# Side-chain swaps in a minibinder against MraZ

The target was the transcriptional regulator MraZ from Alphaproteobacteria.

Target sequence: MSSAVFMGNGASALDGKGRFALPISFRSVLNAHSDEPGSMLVRAEPRRKCITLFGSKQVDFFQAKADETAQIALTRGDDFDPDQAAVDFWSTIKSVTIDSGGRFTLPPAFRRLYGITDGVFIVGGGRFAQIWDPERYLAESPTNPLAVEECEMFLEELRSKREGRA

Starting binder: MTVEDYFEIAEAFFDYYEAEFEKGATEELLEEFQEESSELVREVDEFLEENLTEEEYDEYEAEFLAYMNGRYNATIRLYQRLRQ

In silico complex, binder last:
Amino acid sequence: MSSAVFMGNGASALDGKGRFALPISFRSVLNAHSDEPGSMLVRAEPRRKCITLFGSKQVDFFQAKADETAQIALTRGDDFDPDQAAVDFWSTIKSVTIDSGGRFTLPPAFRRLYGITDGVFIVGGGRFAQIWDPERYLAESPTNPLAVEECEMFLEELRSKREGRA
Amino acid sequence: MTVEDYFEIAEAFFDYYEAEFEKGATEELLEEFQEESSELVREVDEFLEENLTEEEYDEYEAEFLAYMNGRYNATIRLYQRLRQ
């Protein structure tokens, strides 16, 4: 039974063809978490400031969490619409192809929603990972000192590339 | 080197790793395969960018990536079957 998890962090600058690269270790985790190789799922969860990425085998876990949240809302007497909850879950997920170099293109709507331009910072979360614009990541005042340091180092590299192009 | 040479190199690359996985499908070999596949893709991209027009580059990149992706994914499926 696989115990592969997304751990650690990675970063990727946009290449000349509009692609980002996954950390090598995250590719192995996706292979273990996916029914078929060559793709991953990305989710644009409402109110979240980052993209969630995960393999297809993890869909049941995330759906169960959504059902638990719905049960809590019902317990509090909140209005709950199960059809709308299903729409909010499934319509926010897209499949993204990962090529043999570990590279992927984010859907344009995802880049626009999350402010992603020329770089991503990718944070492991166990069953999933998060894809962040590096400046937005730091603006959320994260408490993980290793990830903050790595993100700041990456952002310095991005800024240097931007200035060299100018 | 030519574009056809890179197709031959890619074919040999995947044939080699498929054979090695049949001998013993370890996580270490998978990591090596993933690293080497990424290096091959980067080498091909660089060759195409330096030697072809933008239109030729786009056409051959699409052909190479389709081949590479198909073989890469098949190799991952083989690995997964052998690990069961």
């Amino acid at each position: 039974m696989s115990s592969a998890v997304f751990m650690g962090n990675g970063a990727s600058a946009l290449d000349g063809k509009g692609r980002f690269a996954l950390p090598i270790s995250f590719r192995s985790v996706l292979n273990a978490h996916s029914d078929e190789p060559g793709s991953m799922l990305v989710r644009a969860e409402p109110r979240r400031k980052c993209i969630t990425l995960f393999g297809s085998k993890q869909v049941d876990f995330f759906q169960a969490k959504a059902d638990e949240t719905a049960q809590i809302a019902l317990t509090r007497g909140d209005d709950f619409d199960p059809d709308q909850a299903a729409v909010d879950f499934w319509s926010t997920i897209k499949s993204v192809t990962i090529d043999s170099g570990g590279r992927f293109t984010l859907p344009p709507a995802f880049r626009r929603l999350y402010g992603i331009t020329d770089g991503v910072f990718i944070v492991g979360g166990g069953r999933f990972a998060q894809i962040w614009d590096p400046e937005r990541y730091l603006a959320e005042s994260p408490t993980n000192p290793l990830a903050v340091e790595e993100c700041e180092m990456f952002l310095e590299e991005l800024r240097s590339k931007r200035e060299g192009r100018a | 080197m030519t574009v056809e040479d890179y197709f031959e190199i890619a074919e040999a690359f995947f044939d080699y790793y498929e054979a090695e996985f049949e001998k013993g499908a370890t996580e270490e070999l998978l990591e090596e395969f993933q690293e080497e596949s990424s290096e091959l893709v980067r080498e091909v991209d660089e060759f195409l960018e330096e030697n072809l027009t933008e239109e030729e580059y786009d056409e051959y990149e699409a052909e190479f990536l389709a081949y590479m992706n198909g073989r890469y994914n098949a190799t991952i499926r083989l690995y997964q079957r052998l690990r069961q």

All structures and binding outcomes here were computed, and none was measured.

## The acidic patch and helix 2

The first candidate, D58N, came out about level with the starting design, its parent, in the prediction. Asp58 on binder helix 3 had formed a salt bridge with target Lys17, and asparagine hydrogen-bonded to the same lysine. The charge therefore seemed dispensable, but the parent stayed as it was.

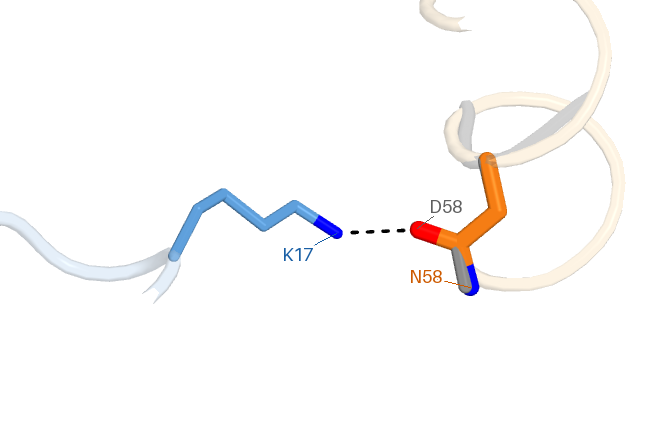
D58N beside target Lys17, with the old side chain in gray, the new one in orange and the target in blue. Dashes in these pictures mark polar contacts in a single prediction; the text counts only contacts that most of the models share.

L30G, on helix 2, scored below the parent and was dropped. Leu30 had only grazed target Ser28, and glycine made no lasting contact. So small a contact explained little, and glycine's tendency to destabilize helices may have mattered more.

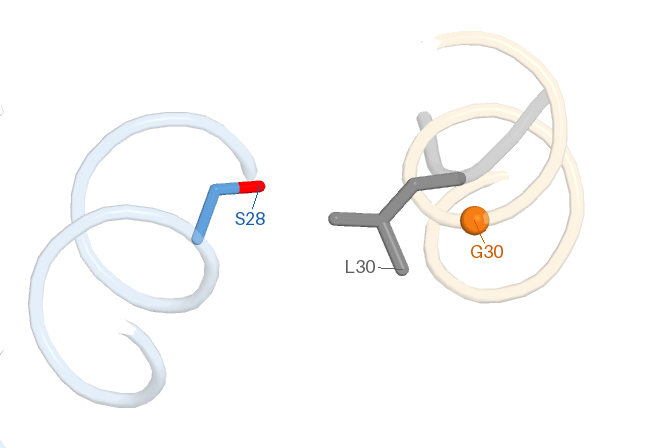
L30G near target Ser28.

With E61Q, on helix 3, the predicted loss was large. Glu61 had formed salt bridges with target Lys17 and Arg19, whereas the glutamine variant could not be placed reliably on the target. Glutamine has nearly the same shape, so the charge was probably what mattered, and Glu61 stayed.

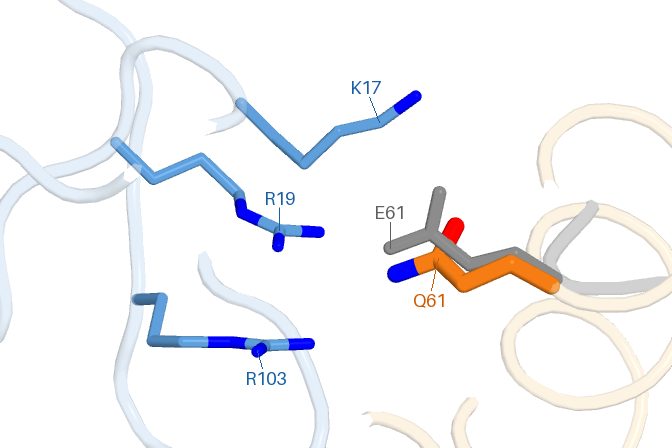
E61Q overlaid on the parent's pose, with target Lys17, Arg19 and Arg103.

I9K and Q34M together came out ahead in the prediction, and this candidate became the parent. Position 9, on helix 1, had no persistent target contact either way. On helix 2, Gln34 had rested against target Arg27 and hydrogen-bonded to Ser28 and Asn31; methionine gave up those bonds and lay across Ile24, Arg27 and Ser28. A flexible nonpolar chain may suit that face of the target helix, although neither swap was tested alone.

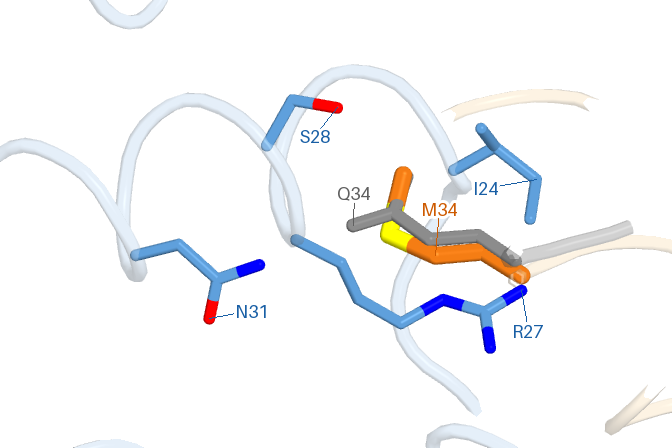
Q34M with target Ile24, Arg27, Ser28 and Asn31.

## Helix 3 and the target loops

N73H left the modelled interaction essentially unchanged and was not kept. Histidine leaned on target Pro37 as asparagine had. Elsewhere, binder Glu31 gained a hydrogen bond to target Ser28, and binder Glu61 recovered a salt bridge to Lys17, without evident benefit.

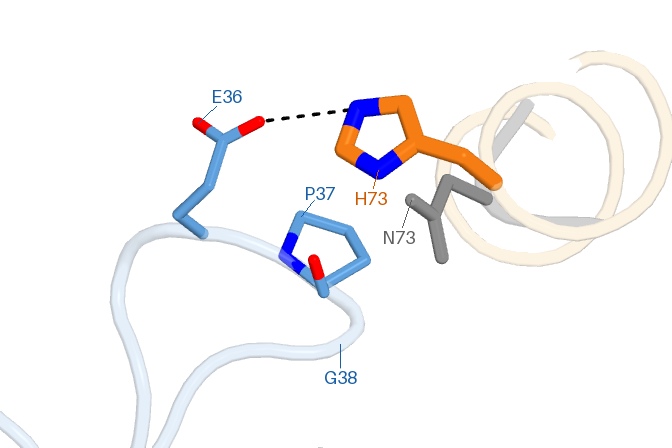
N73H beside target Glu36, Pro37 and Gly38.

L65R scored about the same as the parent, which was retained. Leu65 had brushed target Arg19, Asp99, Ser100 and Arg103, while arginine found no stable partner. Binder Glu31 and Gln80 picked up contacts as Asp58 and Ile76 lost some, and these changes may have cancelled out.

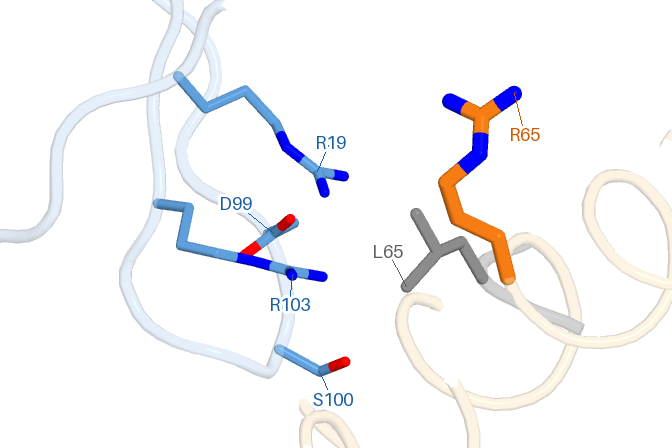
L65R near target Arg19, Asp99, Ser100 and Arg103.

N69R fell far behind in the prediction and was discarded. Asn69 had sat against target Asp99 and hydrogen-bonded to both the backbone and side chain of Ser100. Arginine lost all of this and reached target Thr97 instead, probably being too long for the site. Binder Asn73 gained a bond to the target's Pro37 backbone, but binder Val41 and Asp58 lost their contacts with Gly101 and Lys17, respectively.

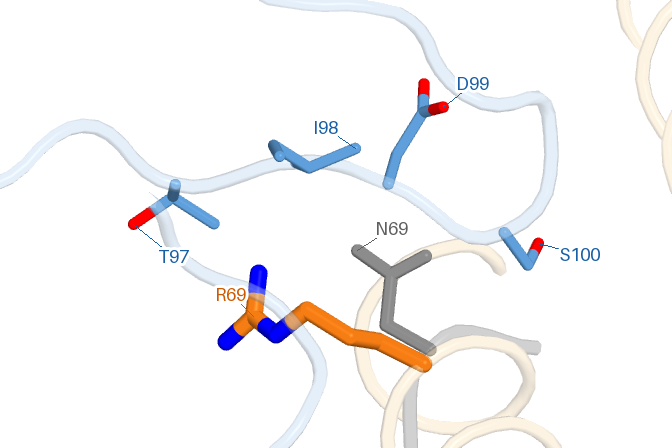
N69R with target Thr97, Ile98, Asp99 and Ser100.

The pair Y57W and R77E was expected to reduce affinity, and neither swap was kept. Tyr57 had lain against target Lys17, while Arg77 had paired with target Glu36 and rested on Pro37. Neither replacement held a contact. Glutamate could have been repelled by Glu36, but the bulkier tryptophan may also have contributed.

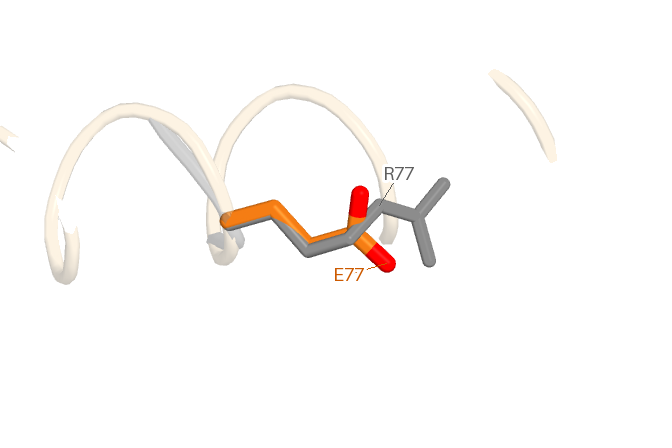
R77E with the parent overlaid on the new pose, where no target residue is near enough to draw.

## Around target Ser100 and the neighbouring helix

With E31V and S38R, both on helix 2, the modelled interaction got weaker, so the parent stood. Ser38 had nestled against target Gly101, hydrogen-bonding to its backbone and to Arg27. Arginine touched Arg27, Gly101 and Gly102 and made a main-chain bond to Ser100, but it put positive charge beside Arg27.

The binder also shifted. Its position 31 went from skimming target Ile24 to meeting Pro37, as binder Glu27, Leu30 and Met34 now did too. Among the contacts lost was the salt bridge from binder Asp45 to target Arg19. Crowding and repulsion at position 38 were plausible causes, though the valine's share was unknown.

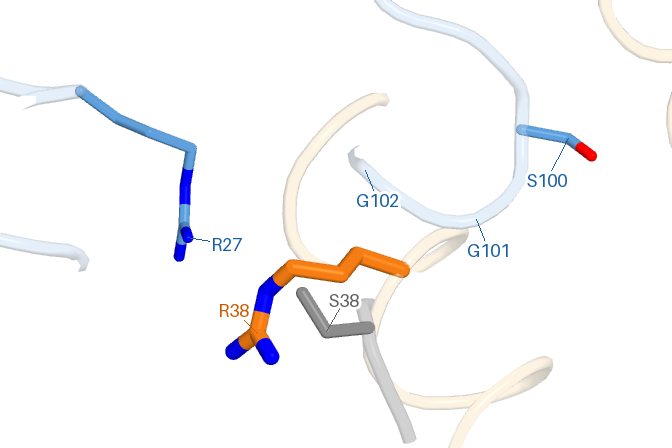
S38R among target Arg27, Ser100, Gly101 and Gly102.

N69M scored far below the parent and was set aside. No trustworthy bound arrangement emerged, so its contacts could not be read. Methionine cannot reproduce asparagine's hydrogen bonds to target Ser100, which was a likely reason.

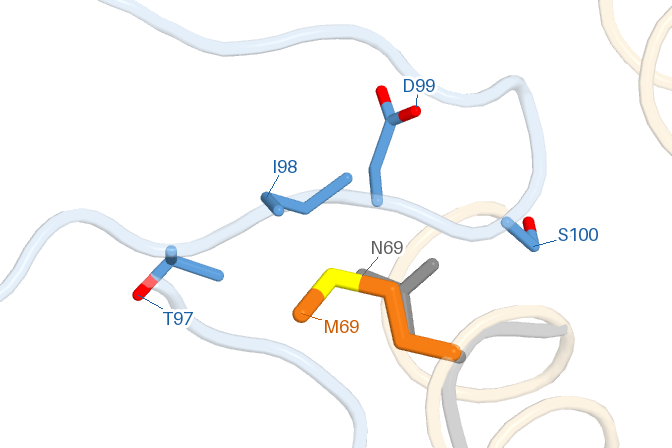
N69M overlaid on the parent's pose, with target Thr97, Ile98, Asp99 and Ser100.

For N69I, the result was a large predicted loss, and Asn69 remained. This variant's placement was also uncertain. Isoleucine is closer to asparagine in size but nonpolar, suggesting that a compact side chain was not enough without the bonds to target Ser100.

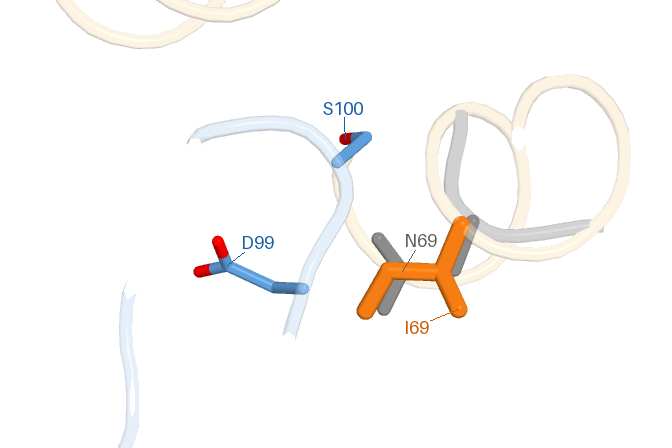
N69I overlaid on the parent's pose, beside target Asp99 and Ser100.

Q80N, near the end of helix 3, brought a large predicted gain and was carried forward. Gln80 had hydrogen-bonded to the backbone of target Asn31, and the shorter amide bonded to its side chain instead. Binder Ile76 lost touch with Asn31, while binder Leu30 and Glu31 settled against target Ser28, with Glu31 adding a hydrogen bond. The shorter reach may have let the binder sit more snugly along the target helix.

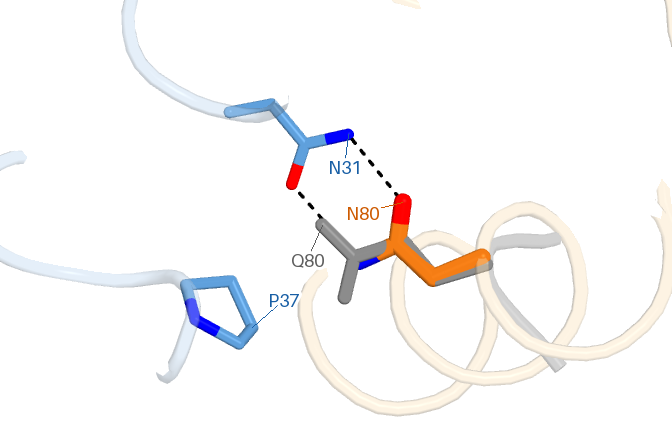
Q80N with target Asn31 and Pro37.

S38D came out behind this new parent in the prediction and was dropped. Aspartate formed a salt bridge with target Arg27 and still touched Gly101, but lacked serine's bond to the Gly101 backbone. Binder Met34 regained contact with target Ile24, while binder Leu30 left Ser28. The site seemed to prefer a small hydroxyl even over a complementary charge.

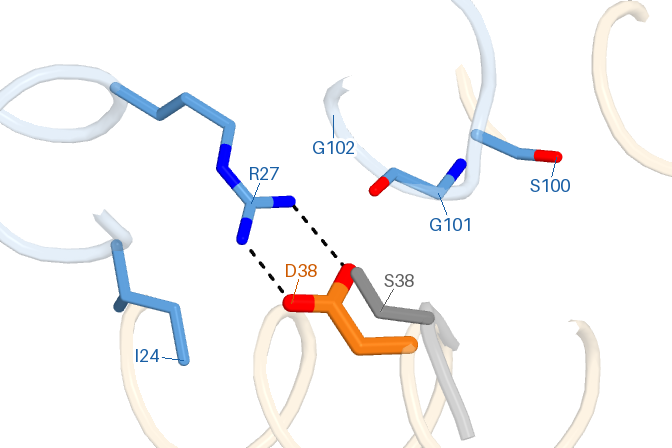
S38D among target Ile24, Arg27, Ser100, Gly101 and Gly102.

N69D made no appreciable difference to predicted affinity and was not adopted. Aspartate preserved the packing against target Asp99 and the hydrogen bonds to Ser100. Set beside the earlier swaps here, this suggested that a short, hydrogen-bonding shape mattered more than neutrality.

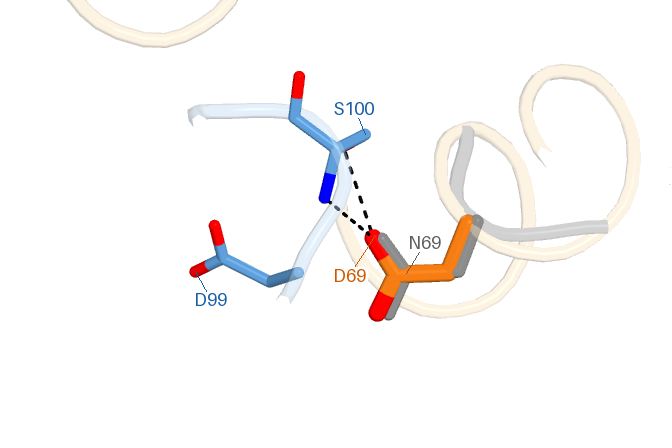
N69D beside target Asp99 and Ser100.

## The contact faces of helices 2 and 3

E35L scored on a par with the parent, so Glu35 stayed. Both side chains lay against target Ile24. Glutamate's methylene groups may already have supplied what nonpolar contact this spot could use.

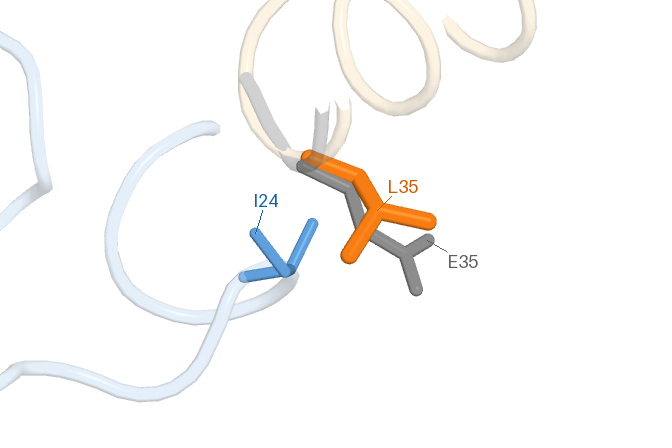
E35L against target Ile24.

Combining E35W with R77F weakened the modelled interaction, and the candidate was discarded. Tryptophan kept the contact with target Ile24, but phenylalanine lost arginine's salt bridge to target Glu36 and its packing on Pro37. This again pointed to Arg77, though it was never swapped alone.

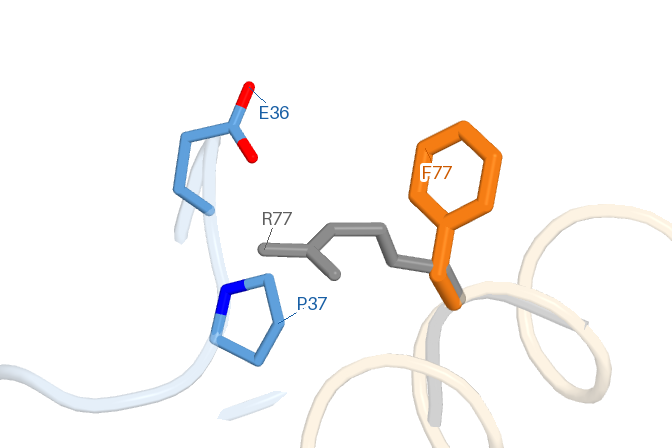
R77F near target Glu36 and Pro37.

M34R with N69Q was expected to reduce affinity sharply, and both were dropped. Met34 had covered target Arg27 and Ser28, and Asn69 had held Ser100, but the variant could not be positioned with any certainty. Arginine might have been repelled by Arg27, and glutamine might have overshot Ser100; the two effects could not be separated.

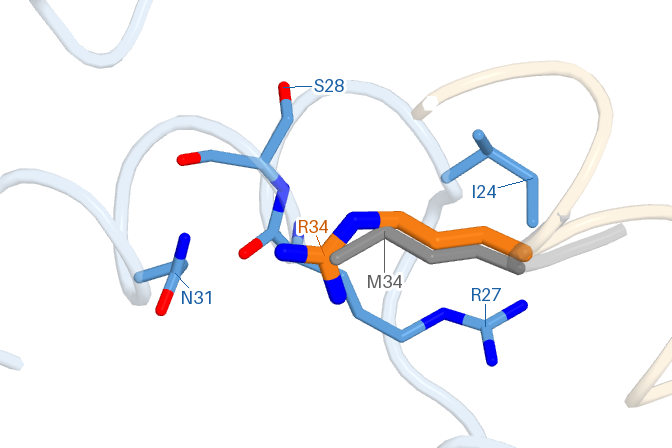
M34R overlaid on the parent's pose, with target Ile24, Arg27, Ser28 and Asn31.

M68S, on helix 3, was expected to enhance affinity and was kept. Methionine had simply rested on target Ser100, whereas serine hydrogen-bonded to it. A small polar partner apparently suited that hydroxyl better, even though binder Glu61 lost its salt bridge to target Lys17 and kept only the one to Arg19.

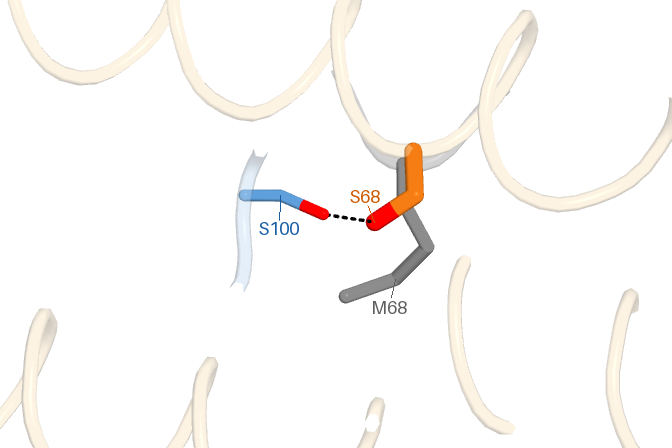
M68S beside target Ser100.

## The whole interface

The best design carried I9K, Q34M, M68S and Q80N. It came out far ahead of the start in the prediction, with a confidently modelled interface.

Final binder: MTVEDYFEKAEAFFDYYEAEFEKGATEELLEEFMEESSELVREVDEFLEENLTEEEYDEYEAEFLAYSNGRYNATIRLYNRLRQ

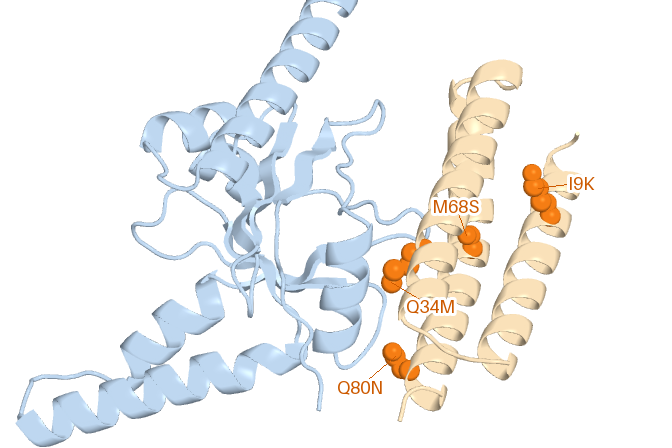
The final complex, with the target in pale blue, the binder in pale orange and the changed side chains as orange spheres.

The predictions favored small polar binder residues around target Ser100 and Gly101: serines at 37, 38 and 68, and asparagine or aspartate at 69, flanked by Val41 and Tyr72. Along the target helix, they favored a short amide at binder position 80 and probably methionine at 34, while 35 accepted glutamate or leucine. Charge pairing completed the site. Binder Asp45, Asp58 and Glu61 faced the target's Lys17, Arg19 and Arg103, with the charge seeming far more important at 61 than at 58, and binder Arg77 met target Glu36.

The binder changes to avoid, by these predictions, were long or nonpolar side chains at 69, loss of the charge at 61, aspartate at 38 and glycine at 30. Arginine at 34 or 38 and replacement of Arg77 also looked unfavorable, though only on the evidence of paired swaps.